# Side-chain swaps in a minibinder for 4a-hydroxytetrahydrobiopterin dehydratase

The target, 4a-hydroxytetrahydrobiopterin dehydratase from Penicillium: MNCLTSMHLCARHLSKRPFTRLPKLQAPAFPLRQFPRMASSAFQFAEGEDAQQLTRDADALLQQGWAQDGDGMGVTKTFHFKSYFKAVAFVNMIAAESASKKHHPTMTVRIGSVDVHWTTHRPRGFTQKDVTMAQHCDRGADLMGTVDPGQGLKCGPTV

The starting minibinder, 83 residues long: DNDEEVEIDIEFEDSNGKITEMVFKPEIIEEDGVEILRITIDVGGMILIMEIPLEDLESREDLIEFLASALMIAFSMLKFNQQ

Folding the sequences together gives this model.
Amino acid sequence: MNCLTSMHLCARHLSKRPFTRLPKLQAPAFPLRQFPRMASSAFQFAEGEDAQQLTRDADALLQQGWAQDGDGMGVTKTFHFKSYFKAVAFVNMIAAESASKKHHPTMTVRIGSVDVHWTTHRPRGFTQKDVTMAQHCDRGADLMGTVDPGQGLKCGPTV
Amino acid sequence: DNDEEVEIDIEFEDSNGKITEMVFKPEIIEEDGVEILRITIDVGGMILIMEIPLEDLESREDLIEFLASALMIAFSMLKFNQQ
């Protein structure tokens, strides 16, 4: 397996190494939900947003398994599927809505899981569009039938 | 390992003259001692990342299937952007 047809670029064959075969079987290290909402890093809401409403909506997303990203300007969630076809179908459902709403995510597809990240660049920050699209992701995942982490395909990394 | 930036840019023009760019960036990364083939695909602002551990690519056919899957998703995303 070598260079593609592009005259400029060929990268794959440069790094043939033996694999280190060690999938990580760590359970996520998170506390039980007996604590109050103490994990509140402040979201960085974009200019012009209703901060009071977005705070409520963001809290609801956190209760649905979304997590604040490192900048506080977005949310991430990992969805686990029993089959690769369900993961691909989920990605296509999100892509279709993303195109319709002109609001685009970053999606990372692995064996058995899809990471989705929503944030807004213009204006920069967390917005109602991010909330709306995250809610669409949750509805789409319900239609595809997610599984708990570790019950899908032999897992790749989880976030 | 593959710190070289390898990037493939393809432009698609629809019947209305709208141009959508598809950008592919393959790279090898390492996570927790496992080498992973990562392909980042930007289709008109939608970012798709496809990852597979190299240990799961046991044959040339496995690699071709992975690449074909990535392209199929990318072309679906392209069609959605051309509405």

The site combines a target strand with neighboring helical surface. Binder strand 4 pairs with that strand through backbone hydrogen bonds from Ile47, Ile49 and Glu51 to the target's Pro105, Met107 and Val109. Binder Glu51 also forms a salt bridge with target Arg110, and binder Met46 lies among target Ala95, Ser98, Ala99 and His104. Alongside, binder helix 1 covers target Tyr84, Val88, Ala95 and Ala96.

Every structure and binding outcome here comes from computation, not from experiment. Each variant is compared with the reference, the best design up to that point.

## G45V

What happens when Gly45, in a binder loop, becomes valine?

Result: Computed binding goes down. Gly45 only grazes target His104 and Pro105, and with valine the model cannot place the binder reliably. The loop may need glycine's small size or backbone freedom as it enters strand 4. Glycine stays.

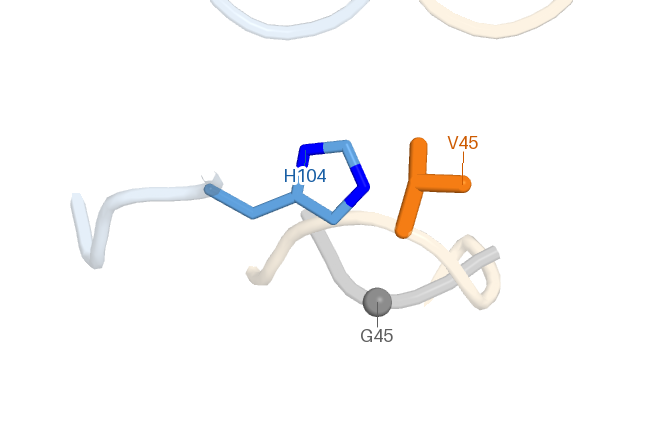
G45V near target His104, with the old side chain in gray, the new one in orange and the target in blue. The close-ups each come from a single predicted structure, whose polar contacts are dashed; the description keeps to bonds found in a majority of the models.

## I64L

Does it matter if Ile64, in binder helix 1, becomes its isomer leucine?

Result: The predicted effect is neutral. Neither side chain keeps in touch with the target, which may explain the indifference. The binder moves, and its Glu51 stops packing against target Arg110. The swap is dropped.

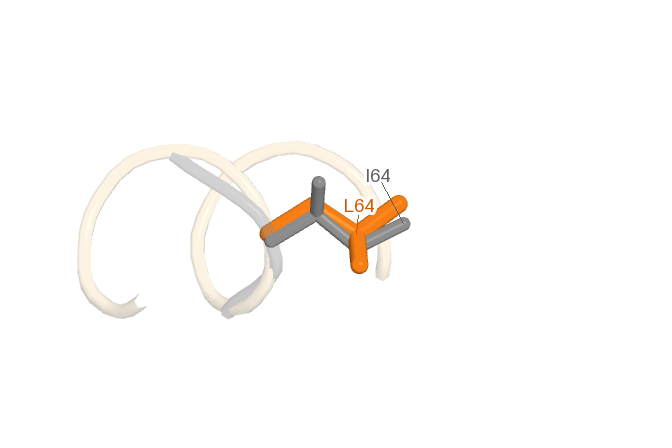
I64L, with no target residue near enough to draw.

## F12Y

What follows when Phe12, in binder strand 1, gains a hydroxyl as tyrosine?

Result: Computed binding stays about level. Phenylalanine has no stable partner on the target, whereas tyrosine meets target Met7 in an altered pose. A new contact evidently need not bring a gain, and the reference stands.

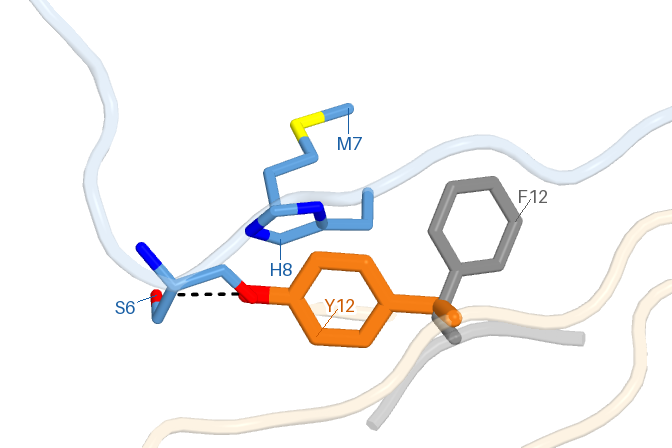
F12Y beside target Ser6, Met7 and His8.

## L63Y

How does the binder fare with a larger, aromatic tyrosine replacing Leu63 in helix 1?

Result: The calculation has no clear preference. The pose changes, but neither residue engages the target consistently, so the ring seems to add nothing to the interface. Leucine stays.

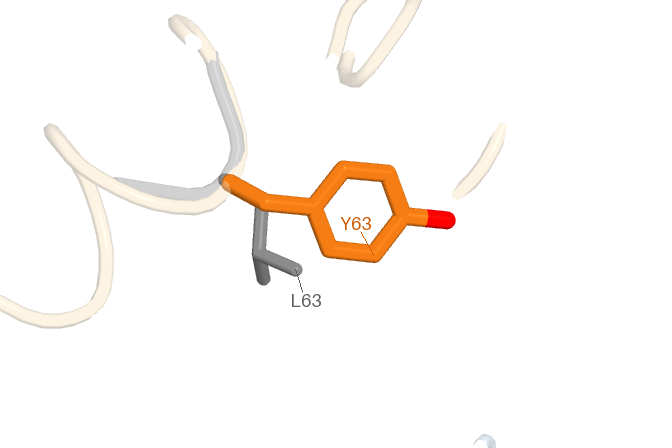
L63Y, with no target residue within drawing range.

## I10K

What does a positively charged lysine do in place of hydrophobic Ile10, in binder strand 1?

Result: This variant is more likely to bind, by the model. Neither residue has a lasting target contact, but the binder repositions. Its Leu48 now rests against target Val91 and Met107, while packing is lost between binder Met50 and target Val109, and between binder Glu51 and target Thr108 and Arg110. The benefit may be indirect, and the contacts do not show how lysine brings it about. I10K enters the reference.

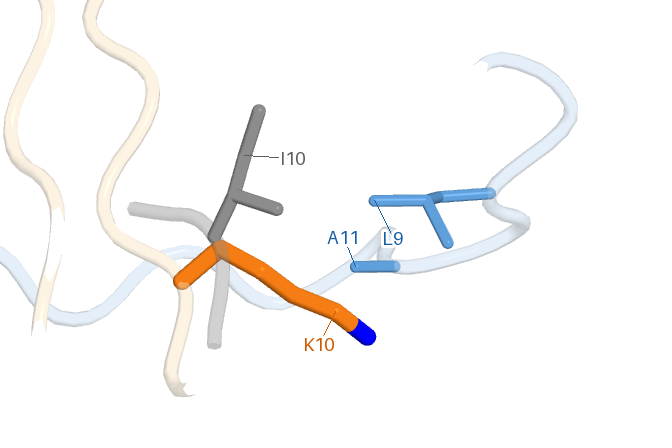
I10K with target Leu9 and Ala11.

## L48R

How does the design respond when Leu48, in binder strand 4, becomes arginine?

Result: Computed binding falls sharply. Leucine sits against the target's hydrophobic Val91 and Met107, while the arginine variant has no dependable placement. A longer, charged side chain is probably hard to accommodate in this nonpolar space. The swap is discarded.

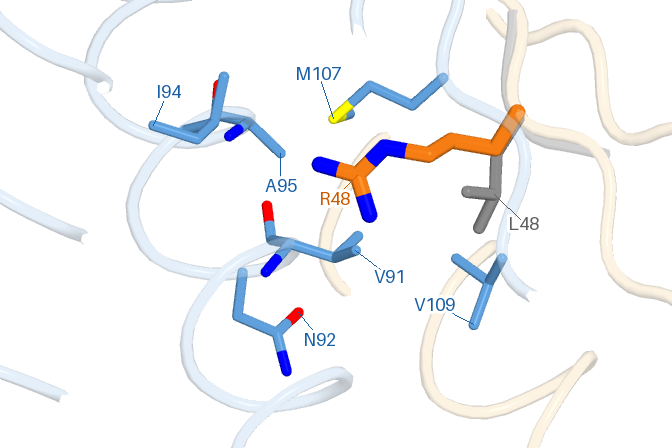
L48R among target Val91, Asn92, Ile94, Ala95, Met107 and Val109.

## M46I

What comes of exchanging Met46, in binder strand 4, for another hydrophobic residue, isoleucine?

Result: The predicted effect is strongly negative. Methionine nestles among target Ala95, Ser98, Ala99 and His104, and with isoleucine no convincing complex emerges. Isoleucine is shorter and branches next to the backbone, so it may lack the reach and flexibility to fit. Methionine stays.

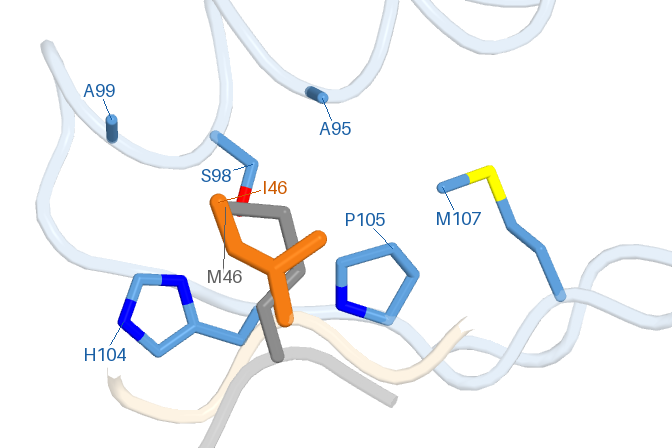
M46I facing target Ala95, Ser98, Ala99, His104, Pro105 and Met107.

## L48F

What if Leu48, in binder strand 4, becomes aromatic phenylalanine?

Result: The swap is heavily disfavored by the calculation. Leucine's fit against target Val91 and Met107 gives way to an uncertain pose for the whole binder. Phenylalanine is nonpolar but, like arginine, larger than leucine, which suggests that room is limited here. Leucine is retained.

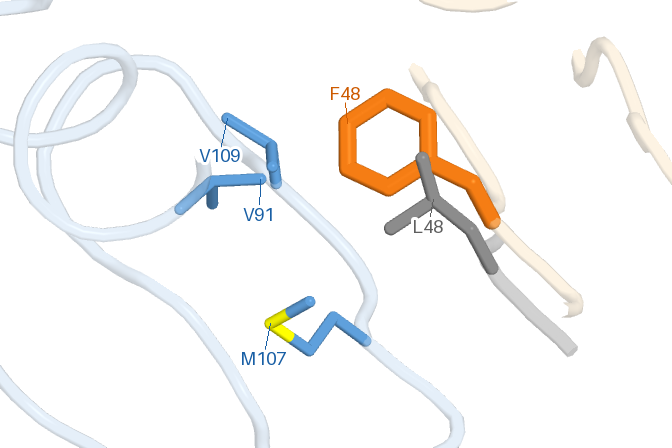
L48F beside target Val91, Met107 and Val109.

## F75L

What is the effect of trimming Phe75, in binder helix 1, to leucine?

Result: Computed binding hardly changes. The ring's contact with target Met7 disappears, while the binder shifts and its Glu51 regains packing against target Thr108. These changes may cancel, or Met7 may count for little, as F12Y also suggests. The reference is unchanged.

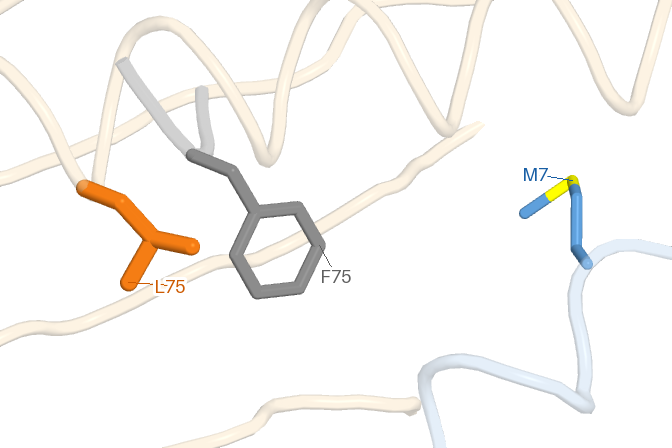
F75L near target Met7.

## M46V

How does a compact valine serve in place of Met46, in binder strand 4?

Result: By the model, the variant is far less likely to bind. Methionine spans target Ala95, Ser98, Ala99 and His104, whereas valine leaves the binder without a trustworthy position. As with isoleucine, a short, branched side chain seems unable to cover this surface. The swap is set aside.

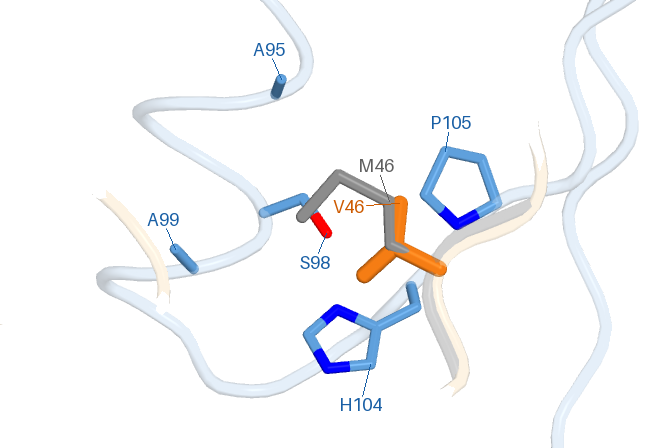
M46V with target Ala95, Ser98, Ala99, His104 and Pro105.

## N81M

What happens when polar Asn81, near the end of binder helix 1, becomes methionine?

Result: Computed binding goes up by a wide margin. Asparagine only brushes target Ala99 and His104, but methionine settles against both as the pose adjusts. Its longer, nonpolar chain probably suits the alanine methyl group and histidine ring better than an amide does, adding cover to the patch that binder Met46 occupies. N81M joins I10K in the reference.

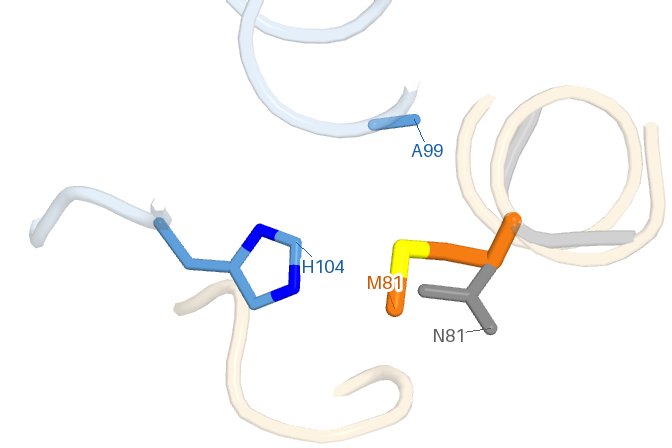
N81M beside target Ala99 and His104.

## S69E

What follows when small Ser69, in binder helix 1, becomes negatively charged glutamate?

Result: The predicted effect is positive. In the reference, serine just skims target Tyr84, while glutamate lies against it, plausibly thanks to its extra length. Elsewhere, binder Met46, Ile49 and Met50 gain packing with target Pro105, Thr106 and Val109, respectively, and binder Leu48 loses it with target Val91 and Met107. The gain could be local or spread across these changes. S69E is carried forward with I10K and N81M.

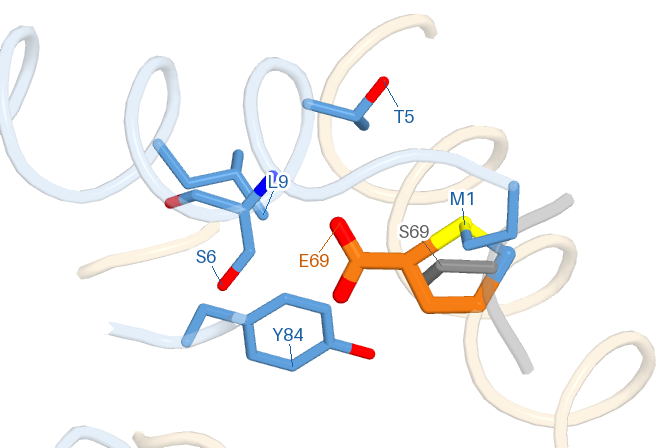
S69E with target Met1, Thr5, Ser6, Leu9 and Tyr84.

## M46H

How does the design fare with histidine's polar ring replacing Met46, in binder strand 4?

Result: The calculation strongly disfavors this variant. Methionine now touches target Pro105 as well as Ala95, Ser98, Ala99 and His104, and histidine yields no reliable arrangement of the complex. Together with isoleucine and valine, this points to a need for a slender, flexible, unbranched side chain. Met46 remains.

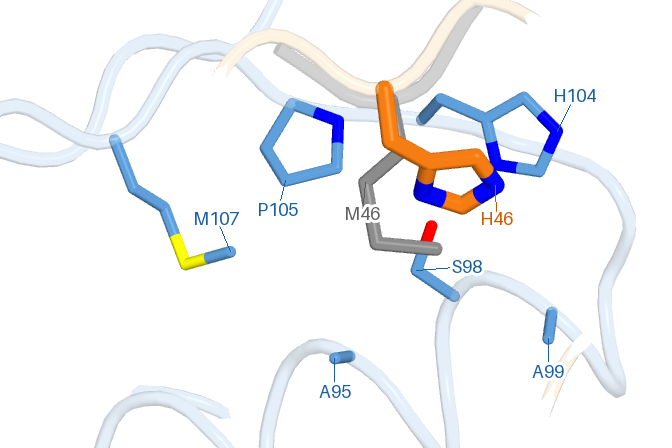
M46H among target Ala95, Ser98, Ala99, His104, Pro105 and Met107.

## F12Y on the updated reference

What does tyrosine in place of Phe12, in binder strand 1, do alongside I10K, S69E and N81M?

Result: The predicted effect is again neutral. This time neither ring holds a target contact. Binder Glu58 gains packing and a salt bridge with target Arg12, but charge pairs often yield little because both partners must shed water. Phenylalanine stays.

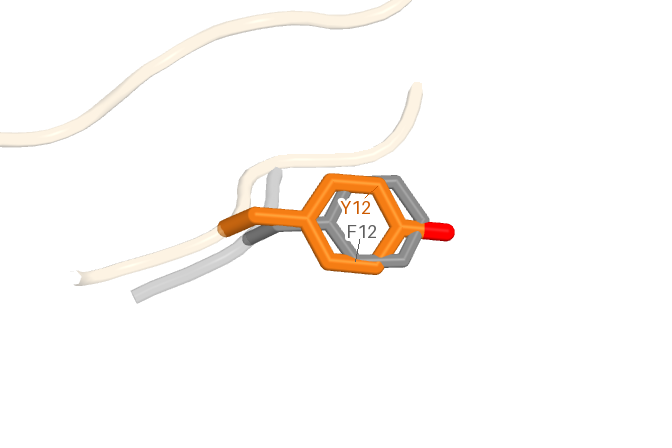
F12Y, with no target residue close enough to appear.

## I64L on the updated reference

In this same background, what comes of changing Ile64, in binder helix 1, to leucine?

Result: The model finds the variant about as likely to bind as the reference. Isoleucine has no persistent target partner, and leucine makes only glancing contact with target Leu9, probably too little to matter. The binder shifts, and its Glu51 again loses packing against target Arg110. The swap is not kept.

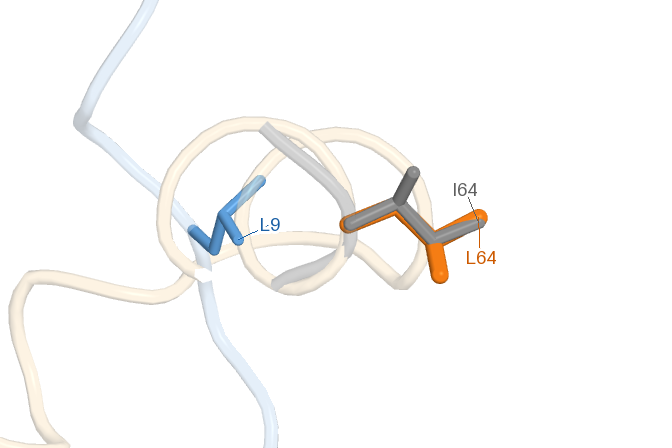
I64L near target Leu9.

## E11S

What if charged Glu11, in binder strand 1, becomes a small, neutral serine?

Result: Computed binding is essentially unchanged. Neither residue maintains contact with the target, so this charge appears to matter little to the interface. Glutamate stays.

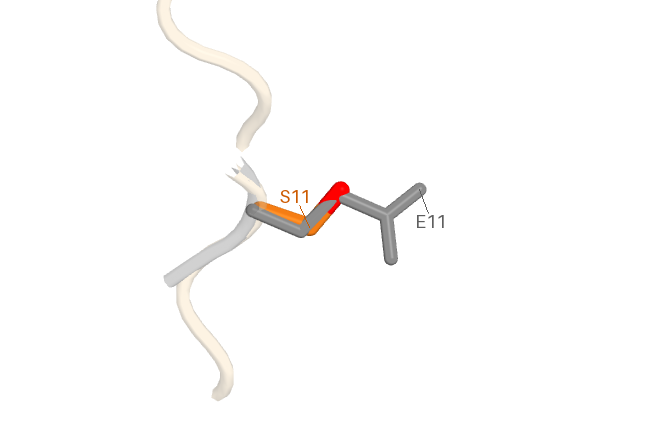
E11S, with no target residue near enough to show.

## The final design

The best design carries I10K, S69E and N81M: DNDEEVEIDKEFEDSNGKITEMVFKPEIIEEDGVEILRITIDVGGMILIMEIPLEDLESREDLIEFLAEALMIAFSMLKFMQQ

By the model, it is far more likely to bind than the starting design, and its interface is predicted with confidence.

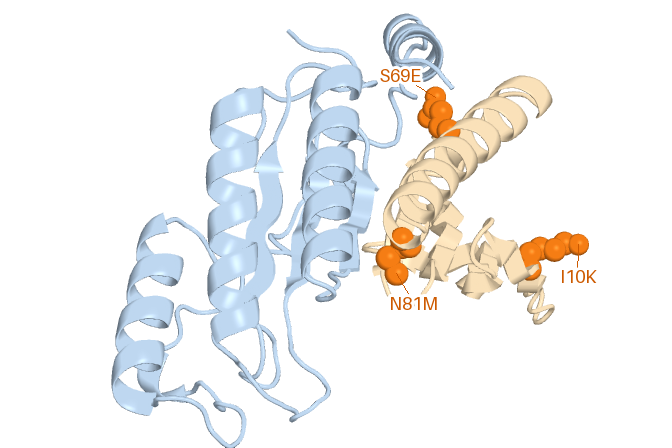
The final complex, with the target in pale blue, the binder in pale orange and the I10K, S69E and N81M side chains as orange spheres.

## What this target wants from a binder

The predictions favor a binder that pairs with the target's strand and covers the helical surface beside it. Binder Ile47, Ile49 and Glu51 supply the backbone hydrogen bonds, with Glu51 also pairing its charge with target Arg110. On the binder helix, Ile73 meets target Val88, Ser76 hydrogen-bonds to target Asn92, and Phe80 covers target Asn92, Ala95 and Ala96. No variant tests these positions, so their roles rest on the modelled structure alone.

Among the tested binder positions, the calculation favors flexible, nonpolar methionine at both 46 and 81, around target Ala99 and His104. It also prefers glycine at 45, a medium-sized leucine at 48, and glutamate over serine at 69, where it reaches target Tyr84. Lysine at 10 is favored too, apparently indirectly.

The predictions argue against valine at binder position 45, branched or ring-shaped replacements at 46, and bulkier residues at 48. Hydrophobicity alone seems insufficient at these positions when the shape differs. The swaps at 11, 12, 63, 64 and 75 leave computed binding about the same, even when they add a peripheral contact.